Side-chain substitutions in an antibody Fv against chorismate mutase

The target is chorismate mutase from Thermococcus: MQDRVLKIKELRGEIDRIDEEIIKLLEKRLEVAREIGTLKAAAGLPIIDNEREREVLERAKKFRRIFEAIIAVSRDVQHL

The starting Fv, with heavy chain (HC) and light chain (LC) each numbered sequentially, is: VH: QVQLQESGPGLVAPSQSLSITCTVSGFSLTKNPVNWVRQPPGKGLEWLGMILPRGSTVYNSALKSRLSISKDNSKSQVFLKMNSLHTDDTARYYCARAKDGVMDYWGQGTTLTVSS VL: DIVLTQSPASLSASVGETVTITCRASGNIDKVLAWYQQKQGKSPQLLVYYASKLADGVPSRFSGSGSGTQYSLKINSLQPEDFGSYYCQHYKRAPYTFGGGTKLEIK

Backbone model:
């Protein structure tokens, strides 16, 4: 019983470290998305690209709903 | 502590080229864009362009044929080059860090005089 | 390019008065607008971003407002240190153009 509780605590610590890396990657993705949006605006291109978004969501597979949220947050930060 | 400092030639003849260096500290050029802005004596601010963290540039369309922005991330330096100078290019030149598009830290500026 | 028309070009006011400076955009900028203060001989300093958010360290007597194409900067209870020039700037999409400026002189 106590050994199982300690193991759960260890695994939760591992989840916390994984979540930290996910957050870092999300921030980096947002930096790249901002640069893309800036270049599109300067070129007179539409910032929202439905074909590109479809490709991203298809690659996400079981994580599709997570990537839908990621895209939505990216638009919010860019004031779209 | 974020700081930007411009250095340039001060006085240049018409038709020559300008090179101004912006030296930054307290942030990384790989994380924030840097903008260039100029102000002719007694006049308003004019946005010249910017360099993005990954090296792409965007210019004021009126000046893009004469203007080049580059950087050296390892030296924390951004460079503004302008060719074919006119007396109308006389101004104070600023570099500024951008965060989310807003210029939150500015250098003190350096004055360029273009005189024949 | 989005053009910002700032008014008035200059104004005089007394310490303690309230002033309003306006900035009109040639197209919708969705509150993606900043205000800068420039004291004579100094670099510009950020006052307001996203139309209404105060930059760190800016006194609460400054406030920004607006949406769409119409924006304002209000300075309540003017202080001697508030004189100088004020510029709006949009950052919706490059080029990030400035308004023509407003010179505020204290009577």
């Amino acid at each position: 019983m106590q050994d199982r509780v300690l193991k759960i605590k260890e695994l939760r610590g591992e989840i916390d470290r994984i979540d930290e890396e996910i957050i870092k990657l999300l921030e980096k993705r947002l930096e790249v998305a901002r640069e893309i949006g800036t270049l599109k605006a300067a070129a007179g291109l539409p910032i929202i690209d439905n074909e590109r978004e479809r490709e991203v969501l298809e690659r996400a597979k079981k994580f599709r709903r997570i990537f839908e949220a990621i895209i939505a947050v990216s638009r919010d930060v860019q004031h779209l | 502590q974020v700081q930007l400092q411009e250095s340039g030639p001060g006085l240049v003849a018409p038709s020559q080229s300008l090179s101004i260096t912006c030296t930054v500290s307290g942030f990384s050029l790989t994380k924030n864009p840097v903008n260039w802005v100029r102000q002719p004596p007694g006049k308003g601010l004019e946005w010249l362009g910017m360099i993005l963290p990954r090296g792409s540039t965007v210019y004021n369309s009126a000046l893009k044929s004469r203007l080049s922005i580059s950087k050296d991330n390892s030296k924390s330096q951004v460079f503004l080059k302008m060719n074919s100078l006119h007396t109308d290019d006389t101004a104070r030149y600023y570099c500024a860090r951008a965060k989310d598009g807003v210029m939150d830290y500015w250098g003190q500026g350096t004055t360029l005089t273009v005189s024949s | 390019d989005i053009v910002l028309t700032q008014s008035p070009a200059s104004l005089s006011a007394s310490v303690g008065e309230t002033v309003t400076i306006t900035c009109r955009a040639s197209g919708n900028i969705d509150k993606v607008l900043a205000w800068y203060q420039q004291k004579q001989g100094k670099s510009p300093q950020l006052l307001v971003y996203y139309a209404s958010k105060l930059a760190d360290g800016v006194p609460s007597r400054f406030s920004g407002s607006g949406s769409g194409t119409q924006y304002s900067l209000k300075i309540n209870s003017l202080q001697p240190e508030d004189f100088g020039s004020y510029y709006c700037q949009h950052y919706k999409r490059a080029p990030y153009t400035f308004g023509g400026g407003t010179k505020l002189e204290i009577k």

Every structure and every verdict on binding here is computed, not measured.

The starting design is the first parent, and it has no reliable placement on the target, so its contacts are unknown. What is alanine in place of LC Val32, in CDR-L1, likely to do to binding?

Likely nothing, and the parent stays. With the side chain trimmed to a methyl group, the placement remains uncertain.

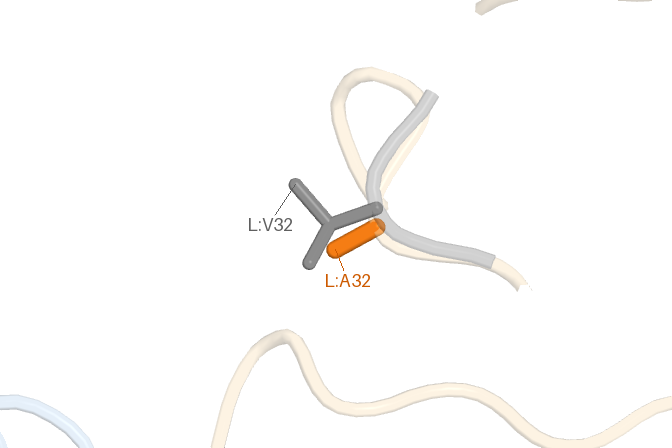
Alanine (new, orange) in place of LC Val32 (old, gray), with the parent laid onto the variant's pose and no target residue, otherwise blue, near enough to draw. Only one of the repeated predictions is pictured each time, with dashes for its possible hydrogen bonds; a bond that most other predictions lack is treated as absent in the text.

HC Arg54, in CDR-H2, has no assignable partner either. Would you expect asparagine in its place to help the binder engage the target?

No, it is predicted to hinder engagement, and arginine stays. A long, charged side chain becomes a short, neutral amide, but without a dependable pose the loss cannot be traced to a contact.

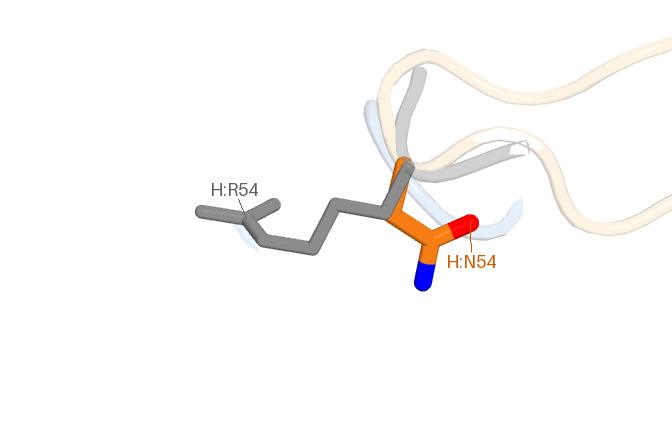
Asparagine in place of HC Arg54, with the parent laid onto the variant's pose and no target residue within drawing range.

With threonine in place of HC Ser56, another CDR-H2 residue whose contacts are undefined, would the binder hold the target more firmly?

No, less firmly by prediction, so serine is kept. Threonine retains the hydroxyl and adds a methyl group, and the placement is too uncertain to show why that matters.

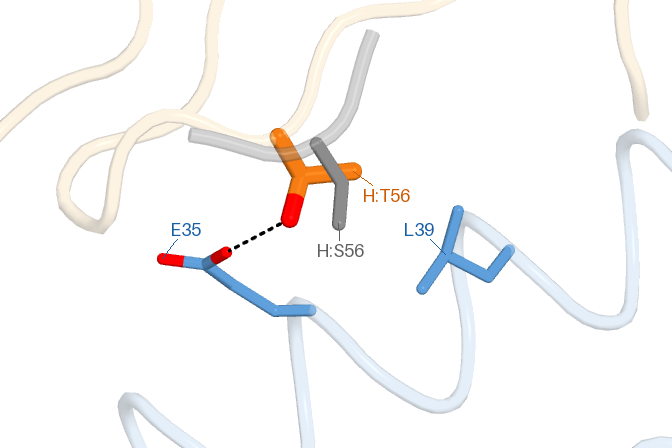
Threonine in place of HC Ser56, with target Glu35 and Leu39.

Suppose glutamine is put in place of LC Arg93, a CDR-L3 residue with no established partner. What happens to binding?

Probably little change at all, and the parent stands. The glutamine grazes target Ala41, but neither that touch nor the loss of charge appears to count for much.

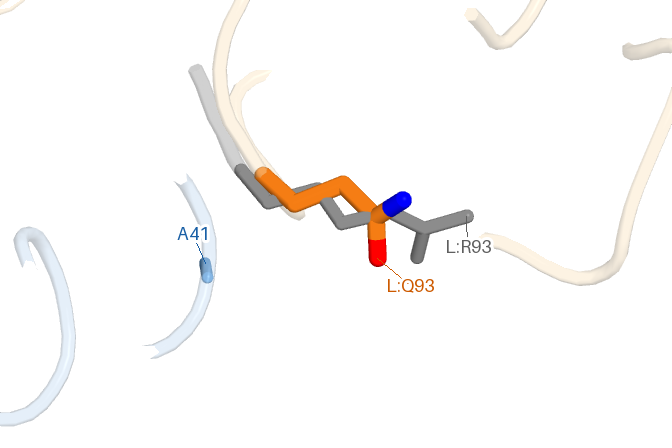
Glutamine in place of LC Arg93, with target Ala41.

HC Pro33 lies in CDR-H1, its contacts likewise unknown. What is valine in its place likely to do to binding?

Likely enhance it greatly, and this variant becomes the parent. The Fv now has a pose definite enough to read, yet HC Val33 makes no consistent contact with the target, so the benefit is presumably indirect. Proline restricts the backbone and lacks an amide hydrogen, and replacing it may let CDR-H1 and the neighboring loops settle differently.

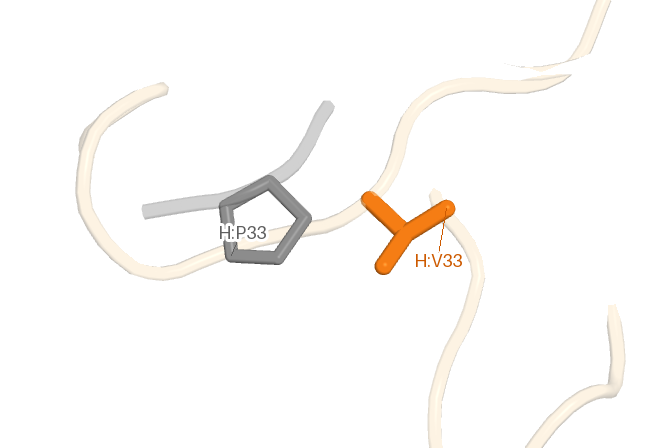
Valine in place of HC Pro33, with no target residue close enough to draw.

In the new parent, HC Leu52 of CDR-H2 rests against Glu35, Thr38 and Leu39 on a target helix. Would you expect phenylalanine in its place to help engagement?

No, it should hinder engagement severely, and leucine stays. The variant can no longer be placed reliably on the target. A plausible reading is that leucine already fills the available space, and that a larger, rigid ring crowds the helix even though it too is hydrophobic.

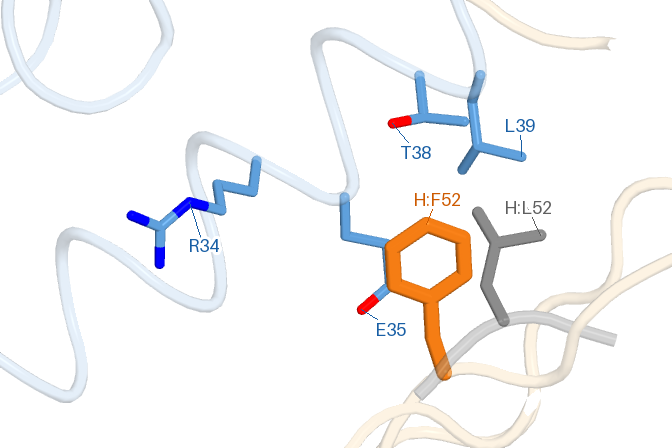
Phenylalanine in place of HC Leu52, with target Arg34, Glu35, Thr38 and Leu39.

HC Arg54 now forms a salt bridge with target Glu31, lies against target Val32 and Glu35, and has a backbone hydrogen bond to that same Glu35. With leucine in its place, would the binder hold on more firmly?

Yes, the predicted hold is firmer, and leucine is carried forward. The salt bridge is gone, while the packing and the backbone bond remain. An exposed salt bridge often yields little, because water competes for both charges. Leucine may cover target Val32 more economically, without a long, flexible side chain having to be held still.

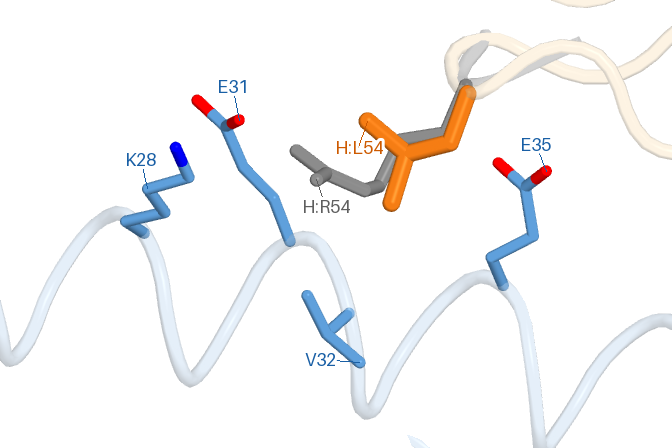
Leucine in place of HC Arg54, with target Lys28, Glu31, Val32 and Glu35.

Next along the loop, HC Gly55 makes a backbone hydrogen bond to target Glu35. Suppose serine takes its place. What happens to binding?

Probably very little, so the parent keeps glycine. Serine makes the same backbone bond, which suggests that its small side chain is tolerated but adds nothing.

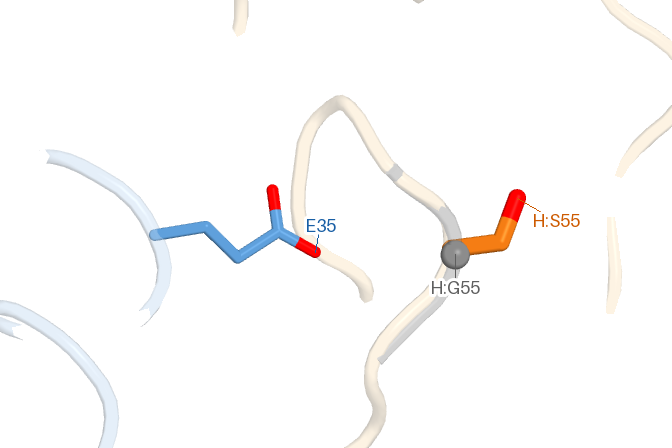
Serine in place of HC Gly55, with target Glu35.

HC Pro53, also in CDR-H2, only brushes target Glu35. What is tryptophan in its place likely to do to binding?

Likely enhance it, and the variant becomes the parent. Tryptophan lies against target Arg34, Glu35 and Thr38 and gains a backbone hydrogen bond to Glu35. Its broad ring can cover the nonpolar portions of those side chains, and its backbone offers the amide hydrogen that proline lacks. Either feature could contribute, and this substitution does not separate them.

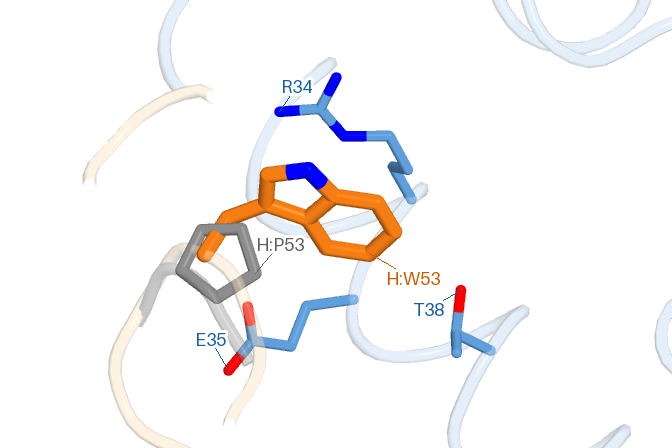
Tryptophan in place of HC Pro53, with target Arg34, Glu35 and Thr38.

HC Leu54 contacts target Val32 and Glu35, with a backbone hydrogen bond to the latter. Would you expect its isomer, isoleucine, to help engagement in its place?

No, a large loss is predicted, and leucine is retained. The variant has no dependable pose from which to read contacts. Isoleucine branches at the beta carbon, right beside the backbone, so it may strain the loop or miss the surface that leucine reaches. Matching size and hydrophobicity seem not to be enough.

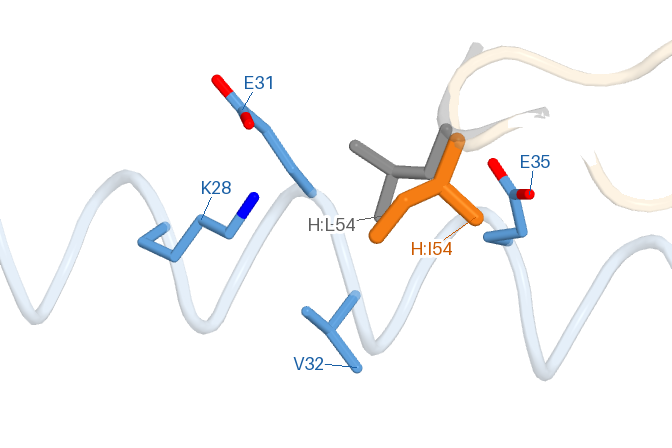
Isoleucine in place of HC Leu54, laid onto the parent's pose, with target Lys28, Glu31, Val32 and Glu35.

HC Gly55 still bonds through its backbone to target Glu35, now in a loop that carries HC Trp53. With serine in place of the glycine in this setting, would the binder hold on more firmly?

No, the expected hold is about as firm as before, and glycine stays. This time serine only skims target Glu35 and the backbone bond is not seen. That particular bond may be dispensable while its neighbors hold the same glutamate.

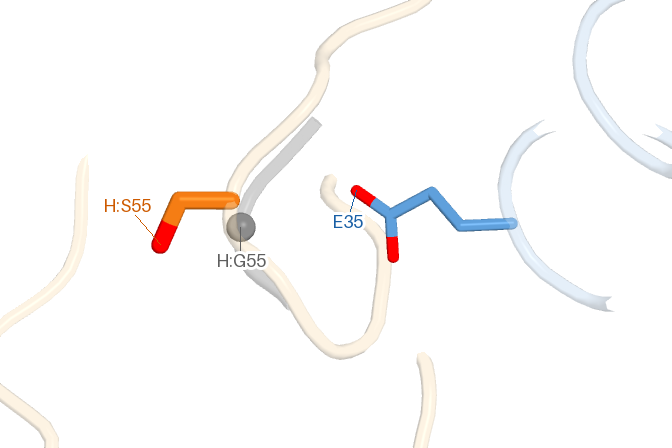
Serine in place of HC Gly55, shown beside target Glu35.

HC Gly101, in CDR-H3, has no lasting contact with the target. Suppose leucine is introduced in its place. What happens to binding?

Probably little change, and the parent is kept. Leucine just reaches target Thr38, apparently burying too little surface to matter.

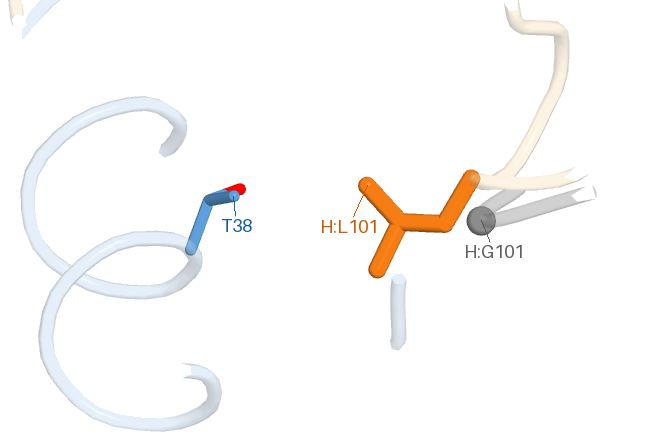
Leucine in place of HC Gly101, with target Thr38.

LC Val32 makes no regular contact with the target in the current parent. What is lysine in its place likely to do to binding?

Likely nothing, so valine remains. Lysine finds no steady partner either. Together with the earlier alanine variant, this suggests a position outside the working interface, fairly indifferent to size and charge.

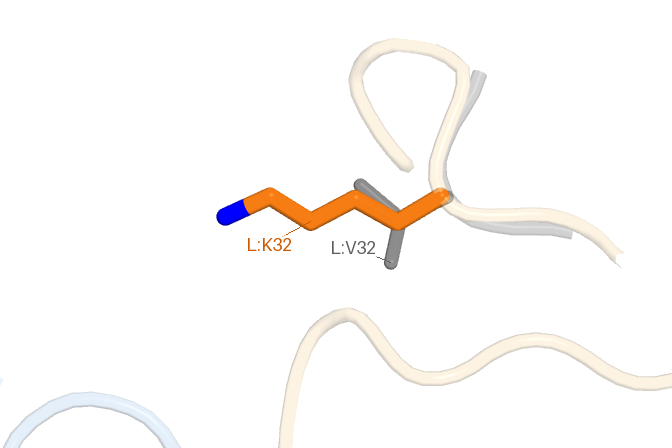
Lysine in place of LC Val32, with no target residue near enough to show.

HC Ser56 now hydrogen-bonds to target Glu35 through both backbone and side chain, and sits against that residue and target Leu39. Would you expect threonine in its place to help this parent engage the target?

No, it should hinder engagement, and serine is again retained. Threonine preserves the contacts at its own position, but neighboring HC Gly55 loses its backbone bond to target Glu35. That bond also disappears in the second HC Ser55 variant at no evident cost, so its loss is probably not the whole explanation. It may instead signal that the branched side chain distorts the turn.

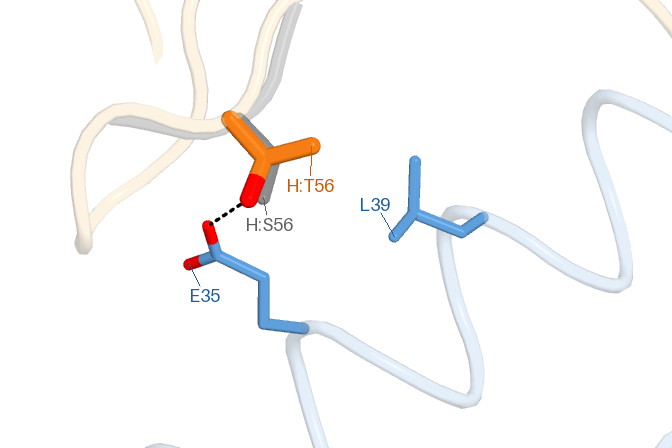
Threonine in place of HC Ser56, shown beside target Glu35 and Leu39.

HC Trp53 covers target Arg34, Glu35 and Thr38 and has a backbone hydrogen bond to Glu35. With tyrosine in its place, would the binder hold on more firmly?

No, the modelled hold is weaker, and tryptophan stays. Tyrosine keeps the backbone bond and the contact with target Arg34 but gives up the packing against Glu35 and Thr38. HC Leu54 picks up a contact with target Glu31, which apparently does not compensate. Since the backbone bond survives, the breadth of the tryptophan ring seems to matter in its own right.

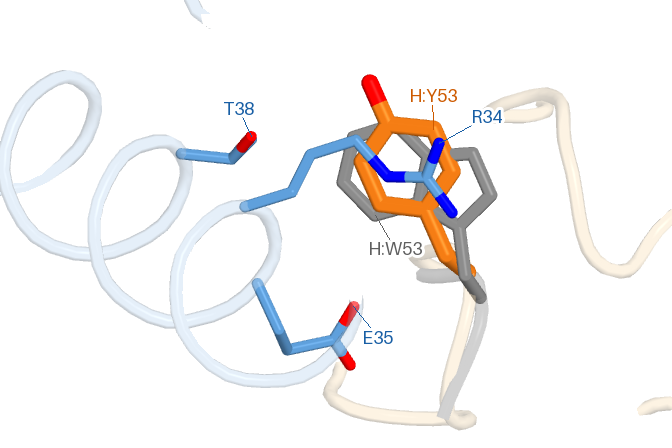
Tyrosine in place of HC Trp53, with target Arg34, Glu35 and Thr38.

LC Tyr96, in CDR-L3, makes only glancing contact with target Ala42. Suppose phenylalanine takes its place. What happens to binding?

It probably weakens, and tyrosine is kept. Phenylalanine actually sits more fully against target Ala42, so the contacts do not explain the result. The missing hydroxyl might have a role in supporting the binder's own loops, though that is conjecture.

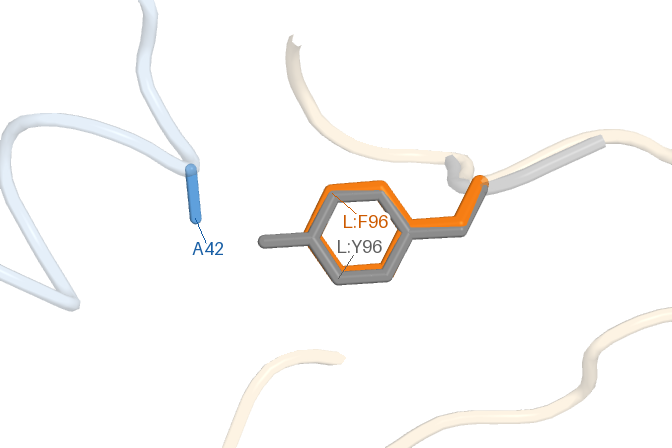
Phenylalanine in place of LC Tyr96, with target Ala42.

HC Leu54 still leans on target Val32 and Glu35 and bonds to the glutamate through its backbone. What is alanine in its place likely to do to binding?

Likely diminish it sharply, and the parent stands. The variant loses any reliable placement on the target. Alanine could in principle make the same backbone bond, so the loss points to the side chain: a methyl group is probably too short to supply leucine's packing.

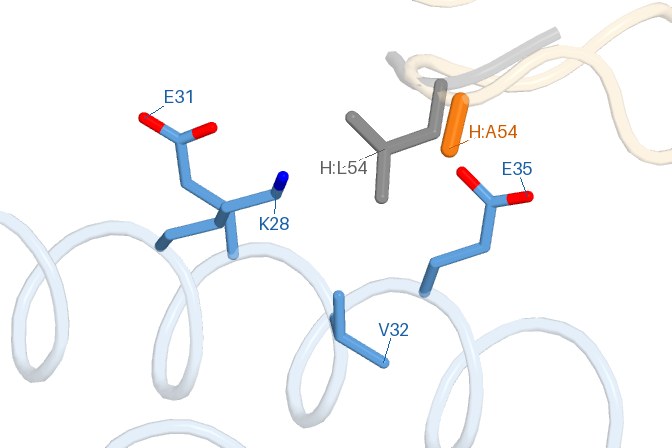
Alanine in place of HC Leu54, with target Lys28, Glu31, Val32 and Glu35.

The best design overall carries valine in place of HC Pro33, tryptophan in place of HC Pro53 and leucine in place of HC Arg54, with the LC unchanged. Its predicted binding is far better than that of the starting design, although confidence in the modelled interface is only moderate.

Its sequence is: VH: QVQLQESGPGLVAPSQSLSITCTVSGFSLTKNVVNWVRQPPGKGLEWLGMILWLGSTVYNSALKSRLSISKDNSKSQVFLKMNSLHTDDTARYYCARAKDGVMDYWGQGTTLTVSS VL: DIVLTQSPASLSASVGETVTITCRASGNIDKVLAWYQQKQGKSPQLLVYYASKLADGVPSRFSGSGSGTQYSLKINSLQPEDFGSYYCQHYKRAPYTFGGGTKLEIK

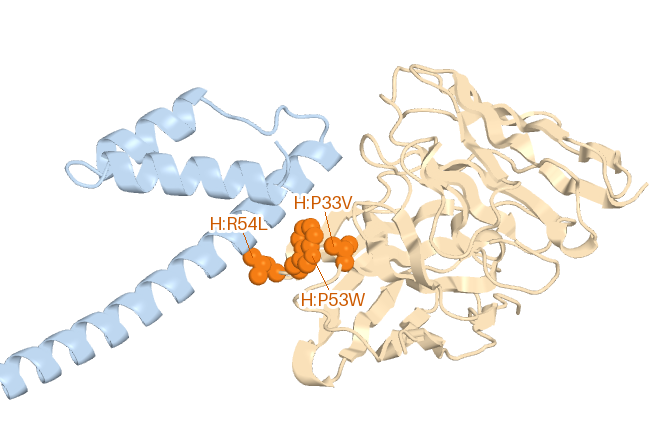
The whole final complex, with the target pale blue, the binder pale orange and the side chains that differ from the start as orange spheres.

The predictions favor a binder that fits CDR-H2 closely against the target helix around Glu35. That glutamate takes backbone hydrogen bonds from HC Trp53, Leu54, Gly55 and Ser56, along with a bond from the serine hydroxyl, while nonpolar side chains cover the surface around it. The preferred residues are leucine at HC 52, against target Glu35, Thr38 and Leu39; broad, aromatic tryptophan at HC 53, across target Arg34, Glu35 and Thr38; and leucine at HC 54, against target Val32, even at the price of a salt bridge. Glycine or serine serves at HC 55, and small, unbranched serine suits HC 56.

Valine is strongly favored over proline at HC 33, apparently for indirect reasons. At the edge of the site, HC Val58 and LC Ala94 rest on target Ala42, with LC Ala94 also bonding to it backbone to backbone, and LC Arg93 meets target Gly44 in the adjoining loop. The variants say little about which side chains are best at those edge positions.

The predictions argue against phenylalanine at HC 52, proline or tyrosine at HC 53, short or beta-branched residues at HC 54, threonine at HC 56 and removal of the hydroxyl from LC Tyr96. The substitutions tried at LC 32, LC 93 and HC 101 make little computed difference. On this helix, exact shape appears to count for more than chemical class, so even a conservative substitution in CDR-H2 can carry a large predicted cost.